# A minibinder at the surface of a tRNA methyltransferase

The target is tRNA (guanine-N1)-methyltransferase from Rhodococcus, or a domain of it: MDIPPLHEDLPTVRAWVQESTVWTARRGGRLVGAVRGTADGTAWQIGRLMVAPDLAGNGLGRRLLQHVEQNAPEHTTSFELFTGSKSVRNIRLYTRAGYSQLPPDPSHIPGVVYLSKPNAINSD

The starting design is a minibinder of 68 residues: SETFHKPEEFDFWFLQIADYLEELPPKERKKTLKEYKKILKEMEKKGIKNELYEALKAAVEMFEFAFN

This is the structural model for those sequences.
Amino acid sequence: MDIPPLHEDLPTVRAWVQESTVWTARRGGRLVGAVRGTADGTAWQIGRLMVAPDLAGNGLGRRLLQHVEQNAPEHTTSFELFTGSKSVRNIRLYTRAGYSQLPPDPSHIPGVVYLSKPNAINSD
Amino acid sequence: SETFHKPEEFDFWFLQIADYLEELPPKERKKTLKEYKKILKEMEKKGIKNELYEALKAAVEMFEFAFN
Repeated sequence: MDIPPLHEDLPTVRAWVQESTVWTARRGGRLVGAVRGTADGTAWQIGRLMVAPDLAGNGLGRRLLQHVEQNAPEHTTSFELFTGSKSVRNIRLYTRAGYSQLPPDPSHIPGVVYLSKPNAINSD
Repeated sequence: SETFHKPEEFDFWFLQIADYLEELPPKERKKTLKEYKKILKEMEKKGIKNELYEALKAAVEMFEFAFN
């Protein structure tokens, strides 16, 4: 009977809304995609990109990714994200968008690929 | 044709629910989706159509479509 996300209290939800930037994509009334960005120093951490499966390969993922990048804080020097190592379509999407896979690191979660892209505007 | 929106309370609940569902093994996800549909019916019966209801409904619809 429990929905784990329903255990969050109101102050936590409000803090998340103020700290995170989320964009949802709708086609008519249907939610078909979402992406999240969170600042971490000068890095823009891009959360899990979600696209409705019937729109996969339709360019929506690329548009969502571009949108979250364009809305990064002005001081952003890099875009950073991660995805499952078996998520071939997502890895291909990110690679085509200019992301590079980061080398393995002991702090990385097994089965997860970490990728980054320099922000061309601030790539010092 | 897609429109992009600023974050709202709905987005928080939707993303939390969707992340939870996506991480579940397929068998557990199907079971959980059945449970969520029951909760949606109970909320409808009580006249509850708030942002949590809409987020739960949207997450269920996305994942049922995704794994049809």

The target's site includes strands bearing Thr24, Arg26, Leu31 and Arg36, a loop from Arg48 to Ala52, several helices and the proline-rich amino terminus. Nothing here is measured: all structures and binding effects are computational predictions. Each step makes one substitution in the parent, the best design so far.

## Along the target's loop and amino terminus

The first step changes binder phenylalanine 65, in the third helix, to isoleucine. The starting design cannot be placed reliably on the target, so the contacts of Phe65 are unknown. Predicted affinity registers no real change, and the parent stays. The variant's placement is also uncertain, leaving no contacts to interpret.

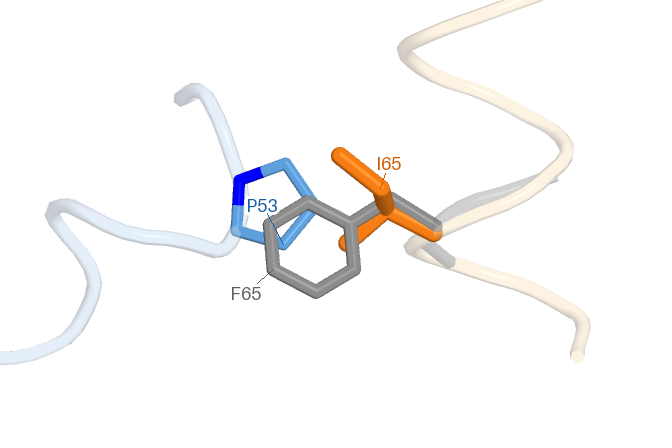
Phenylalanine 65 (old, gray) to isoleucine (new, orange) near target Pro53 (blue), with the old binder laid onto the new pose. These views use one predicted model apiece and draw its polar contacts as dashes; only those that persist from model to model count as bonds in the text.

In the binder's first helix, glutamate 22, which likewise has no assignable partners, is changed to phenylalanine. The predictions read as a gain in affinity, and this variant becomes the parent. The binder now has a defined pose, with Phe22 against target Arg48 and Met50. A ring can cover both methionine and the hydrocarbon stem of arginine, which probably suits this patch better than a carboxylate does.

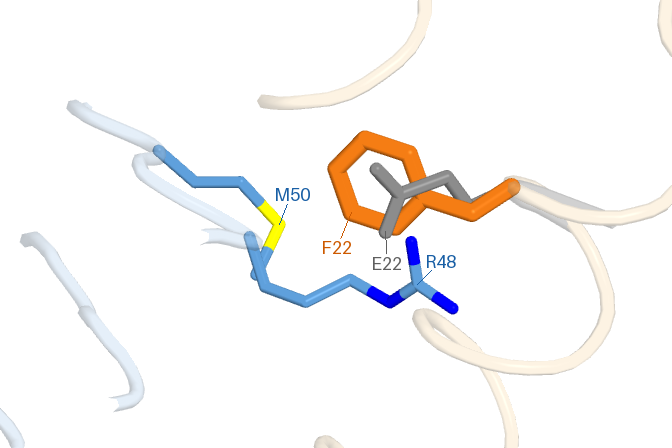
Glutamate 22 to phenylalanine beside target Arg48 and Met50, with the old binder laid onto the new pose.

The next step changes that residue, phenylalanine 22, to tyrosine, adding a hydroxyl to the ring that meets target Arg48 and Met50. Relative to the parent, the variant is predicted to bind worse, so Phe22 stays. The pose becomes uncertain again. One possible reason is that the patch cannot accommodate a polar group at the ring's tip.

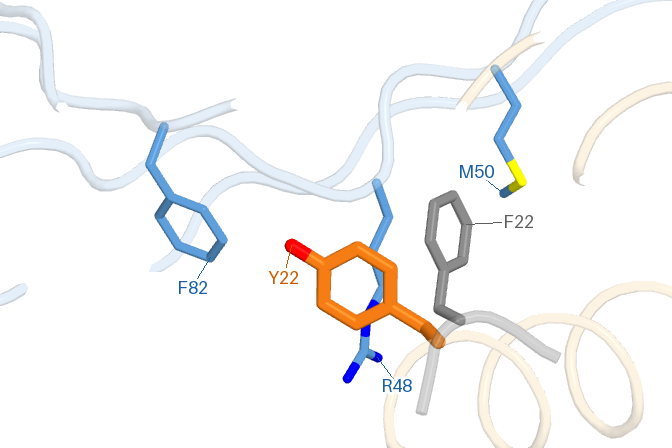
Phenylalanine 22 to tyrosine, with target Arg48, Met50 and Phe82.

Earlier in the same helix, binder tryptophan 13, which rests on target Leu6, is changed to aspartate. The modelled hold is firmer than the parent's, and Asp13 is carried forward. It has no consistent partner in this model, but binder Phe10 now meets target Arg26, and binder Glu61 forms a salt bridge with target Arg30. The benefit may be indirect, with removal of the bulky indole letting the helix settle.

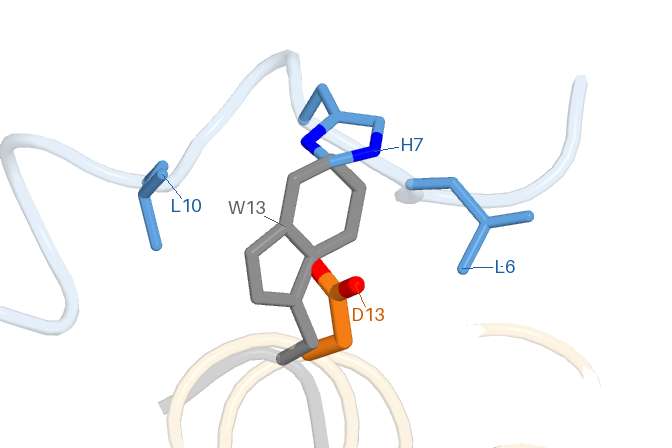
Tryptophan 13 to aspartate, with target Leu6, His7 and Leu10.

## The third helix and the paired strands

Binder phenylalanine 65, now seen against target Pro53, Ala56 and Arg89, is changed to alanine. Computed affinity comes out level, and the parent is kept. Ala65 reaches only Pro53. Since isoleucine also makes little difference in the starting design, the ring appears to contribute less than its contacts suggest.

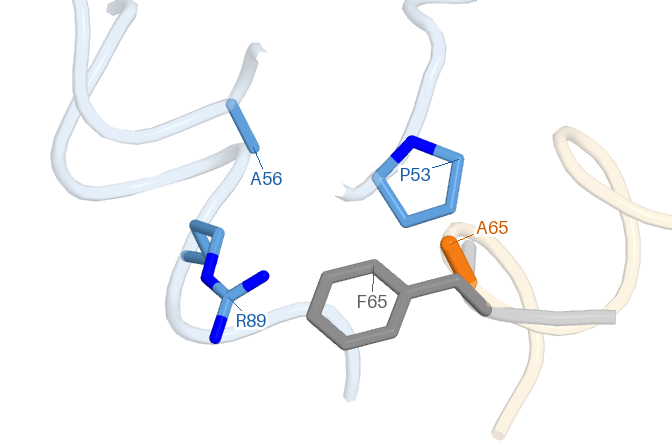
Phenylalanine 65 to alanine, with target Pro53, Ala56 and Arg89.

On the binder's strand, histidine 5, whose backbone hydrogen-bonds to target Thr24, is changed to valine. The models suggest no real difference in affinity, and His5 stays. Val5 keeps the same bonds, which need no particular side chain. Elsewhere, binder Pro7 and Met62 gain contact with target Thr24 and Ala52 respectively, while binder Gln16 stops packing against target Pro5 and binder Glu61 loses its salt bridge.

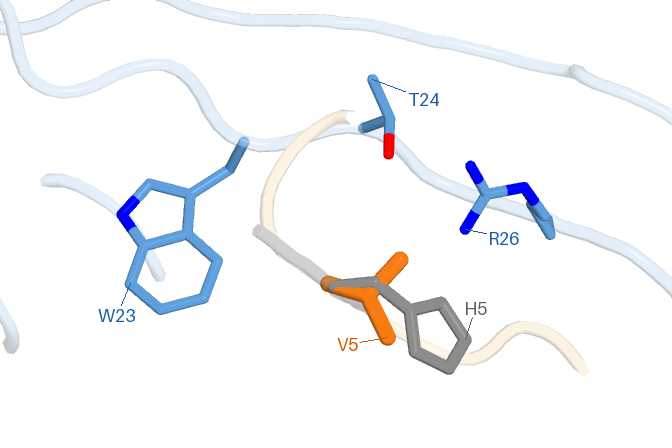
Histidine 5 to valine, with target Trp23, Thr24 and Arg26.

Methionine 62, in the binder's third helix, lies among target Leu31, Val32, Gly33, Met50 and Val51, and is changed to lysine. Compared with the parent, the variant is expected to bind far worse and is set aside. Lys62 finds no lasting contact, and the binder adopts a different pose. Lysine is similarly long and flexible, so the likely obstacle is the cost of burying its charge in a nonpolar pocket.

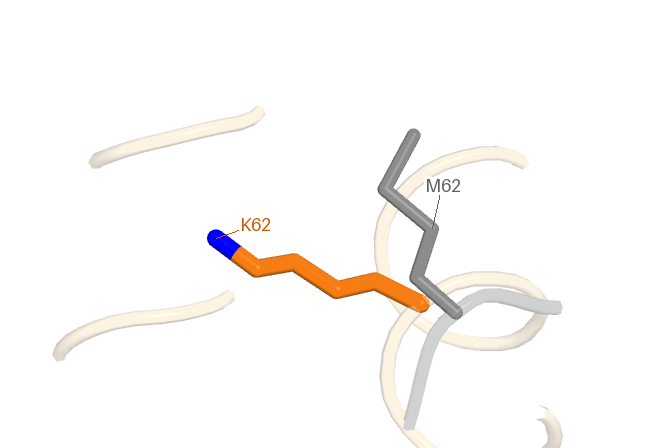
Methionine 62 to lysine, with the old binder laid onto the new pose and no target residue near enough to draw.

Its neighbor, binder phenylalanine 63, leans on target Met50 and is changed to valine. Judged against the parent, the predicted hold is far firmer, and this variant takes over as parent. Val63 only grazes Met50, while the backbone of binder Ala66 gains a hydrogen bond to target Asn90. Binder Gln16 loses contact with target Leu6, and binder Glu61 its bridge to target Arg30. The ring may have crowded the interface, with the smaller valine allowing the helix to seat better.

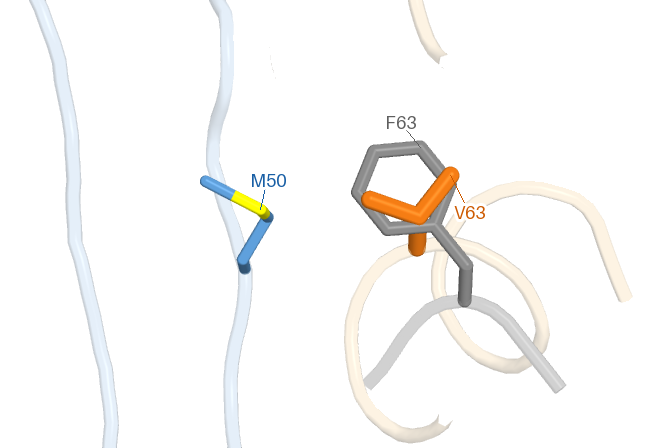
Phenylalanine 63 to valine beside target Met50.

Back on the strand, binder histidine 5, still paired with target Thr24, is changed to arginine. Predicted affinity is flat, and the substitution is not kept. Arg5 preserves the backbone bonds. With histidine, valine and arginine all tolerated, recognition here seems to belong to the main chain.

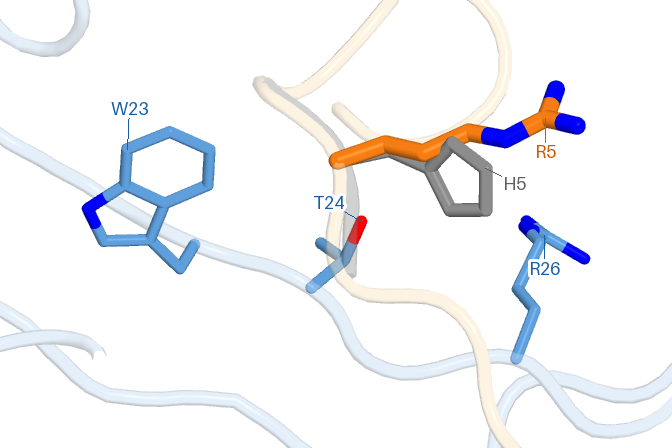
Histidine 5 to arginine, with target Trp23, Thr24 and Arg26.

## The face of the first helix

Binder tyrosine 20, lying against target Pro4 and Pro5, is changed to histidine. The calculation points to much the same affinity, and the parent stands. The smaller ring retains only Pro5. Binder Gln16 and Leu52 pick up target Leu6 and Ile3 respectively, while binder Leu15 and Asp19 lose target Trp16, shifts that may offset one another.

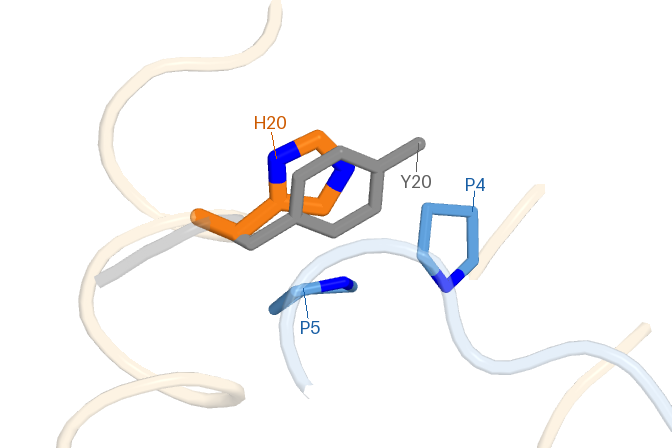
Tyrosine 20 to histidine, with target Pro4 and Pro5.

Binder phenylalanine 22, on target Arg48 and Met50, is next changed to leucine. Relative to the parent, binding is predicted to be worse, and Phe22 is retained. Leu22 touches the same residues, so the identity of its partners does not explain the loss. Taken with glutamate and tyrosine, the result suggests a preference for a broad, flat side chain with no polar group.

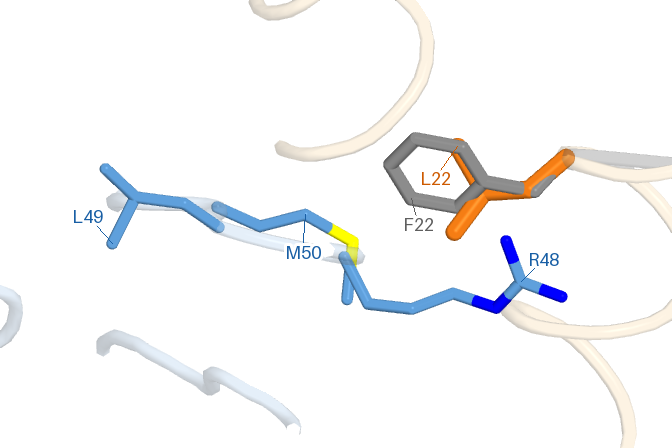
Phenylalanine 22 to leucine, with target Arg48, Leu49 and Met50.

Binder glutamine 16, which hydrogen-bonds to the backbone of target Pro5 and Glu8 and touches Val13, is changed to tyrosine. The modelled grip is neither firmer nor looser, so Gln16 stays. Tyr16 spreads over target Pro5, Leu6, Asp9 and Val13 and hydrogen-bonds to Asp9, while binder Leu52 reaches target Ile3. The added contacts apparently just repay the lost backbone bonds.

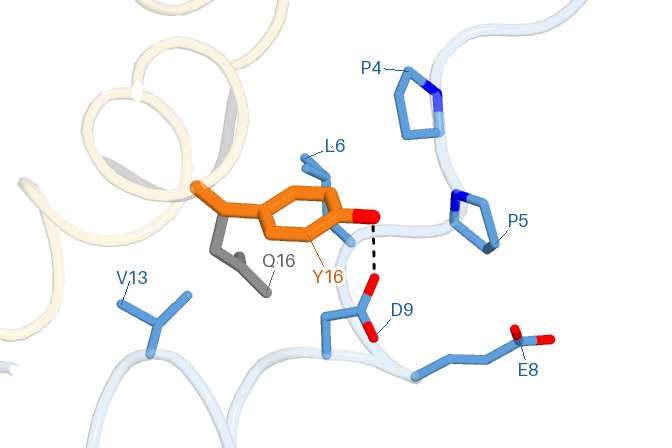
Glutamine 16 to tyrosine, with target Pro5, Leu6, Glu8, Asp9 and Val13.

Binder phenylalanine 10, now only brushing target Arg26, is changed to tryptophan. Computed affinity shows little movement, and the parent is unchanged. Trp10 remains just as marginal to Arg26, so its extra surface probably goes unused.

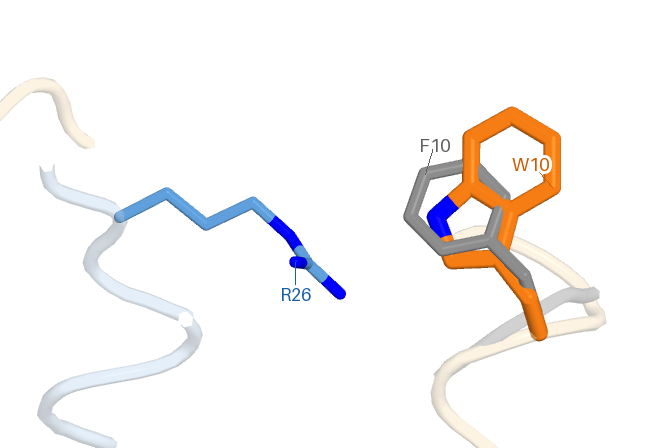
Phenylalanine 10 to tryptophan near target Arg26.

## The strand's packing face and the surrounding helices

On the binder's strand, phenylalanine 4 nestles among target Ala25, Leu60, Arg63, Leu64 and His67, and is changed to aspartate. The predictions indicate a large loss of affinity, and Phe4 stays. The variant can no longer be placed with confidence. The ring probably anchors the binder between the target's strand and helix, in a recess that a short, charged side chain cannot fill, even with an arginine nearby.

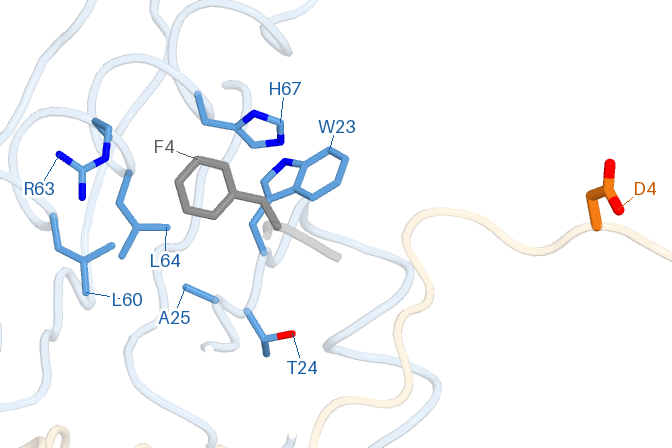
Phenylalanine 4 to aspartate among target Ala25, Leu60, Arg63, Leu64 and His67, with the variant laid onto the parent's pose.

In the binder's third helix, glutamate 61, which touches target Pro53, is changed to aspartate. The variant is expected to bind about as well as the parent and is not adopted. Asp61 keeps both the charge and the contact, suggesting that the extra length matters little.

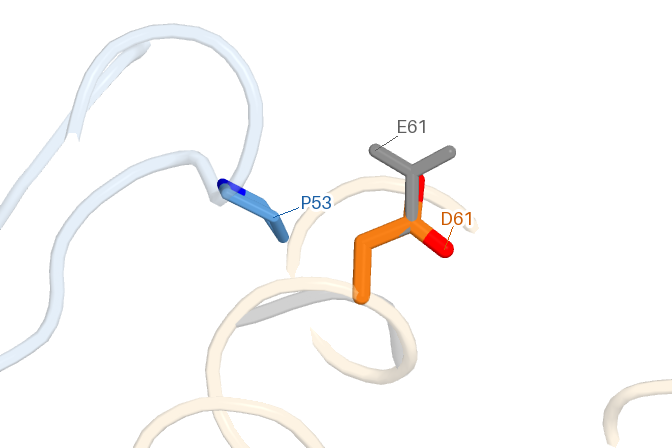
Glutamate 61 to aspartate beside target Pro53.

In the binder's second helix, tyrosine 36, resting on target Ile3, is changed to phenylalanine. Judged against the parent, the predicted hold is about equal, and Tyr36 remains. Phe36 meets target Ile3 and Pro4. Binder Gln16 and Leu52 gain target Leu6 and Ile3 respectively, while binder Phe12 loses target Leu10 and Val13. The hydroxyl appears dispensable.

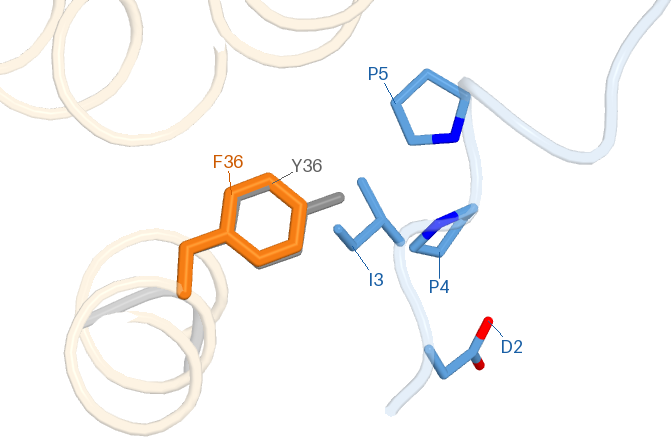
Tyrosine 36 to phenylalanine, with target Asp2, Ile3, Pro4 and Pro5.

Alanine 58, in the binder's third helix and just within reach of target Leu31, is changed to valine. Modelled affinity holds steady, and the parent stays. Val58 sits against Leu31 and binder Gln16 gains target Leu6, but binder Met62 loses Leu31 and binder Phe4 loses target Leu60. The added bulk seems merely to redistribute packing.

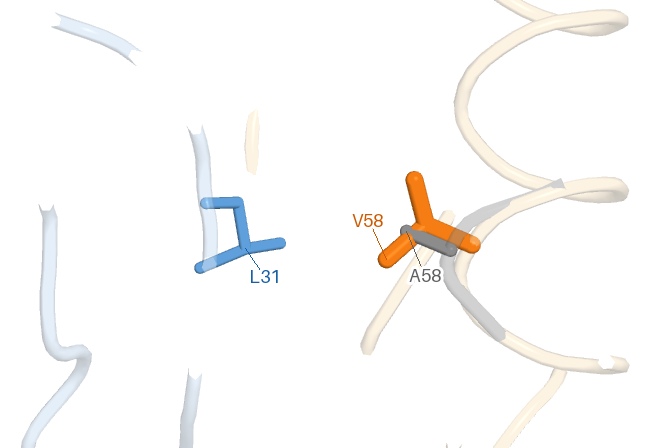
Alanine 58 to valine beside target Leu31.

Aspartate 19, in the binder's first helix, touches target Trp16 and forms salt bridges with target Arg36 and Arg48; it is changed to asparagine. The predictions read as no real difference in affinity, and Asp19 is kept. Asn19 still meets Trp16 and trades the bridges for a hydrogen bond to Arg48. Binder Phe4, Phe12 and Leu15 lose target Leu60, Leu10 and Trp16 respectively. The bridges may yield little net benefit, since charges must shed water to pair.

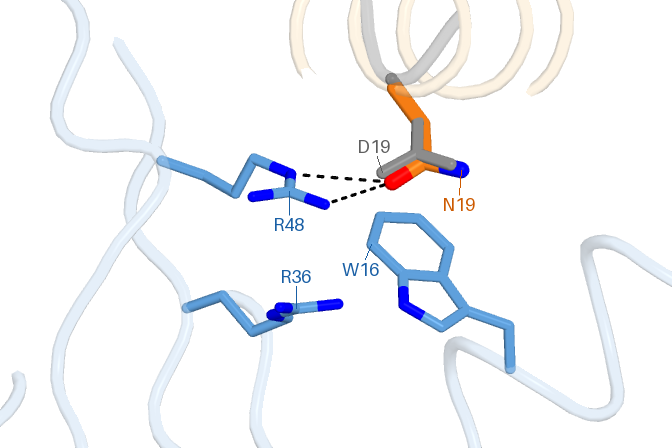
Aspartate 19 to asparagine, with target Trp16, Arg36 and Arg48.

## The interface as a whole

The best design combines glutamate 22 to phenylalanine, tryptophan 13 to aspartate and phenylalanine 63 to valine, and is predicted to bind far better than the starting design.

Its sequence is: SETFHKPEEFDFDFLQIADYLFELPPKERKKTLKEYKKILKEMEKKGIKNELYEALKAAVEMVEFAFN

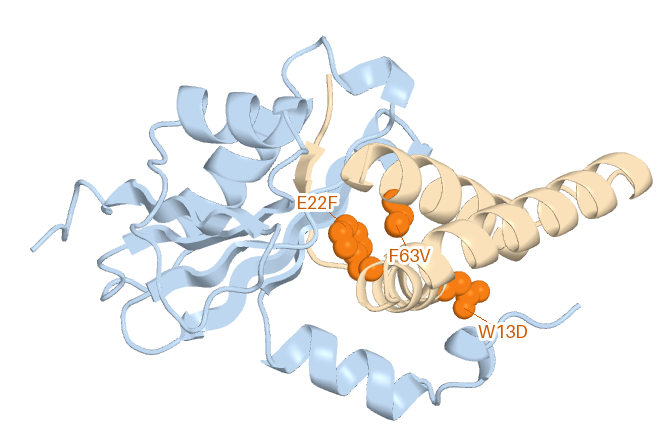
The final complex, with the target pale blue, the binder pale orange and the side chains that differ from the start as orange spheres.

The predictions favor a binder with nonpolar anchors: Phe4 between target Ala25 and the helix bearing Leu64, Met62 in the pocket around target Leu31 and Met50, and Phe22 across target Arg48 and Met50. They strongly disfavor the charged replacements tried at binder positions 4 and 62, and prefer phenylalanine to glutamate, tyrosine or leucine at 22. Large rings are not favored everywhere, however. The models prefer compact valine at binder position 63 and aspartate at 13, which touches target Leu6 in the final complex.

Around these anchors, the favored design pairs its strand with the backbone of target Thr24 and Arg26 and sets acidic side chains against target arginines, although the charge of Asp19 appears optional. Binder positions 5, 10, 16, 20, 36, 58, 61 and 65 accept the alternatives tried without predicted gain. For this target, the predictions favor filling the nonpolar pockets, keeping charge out of them and avoiding excess bulk beside them.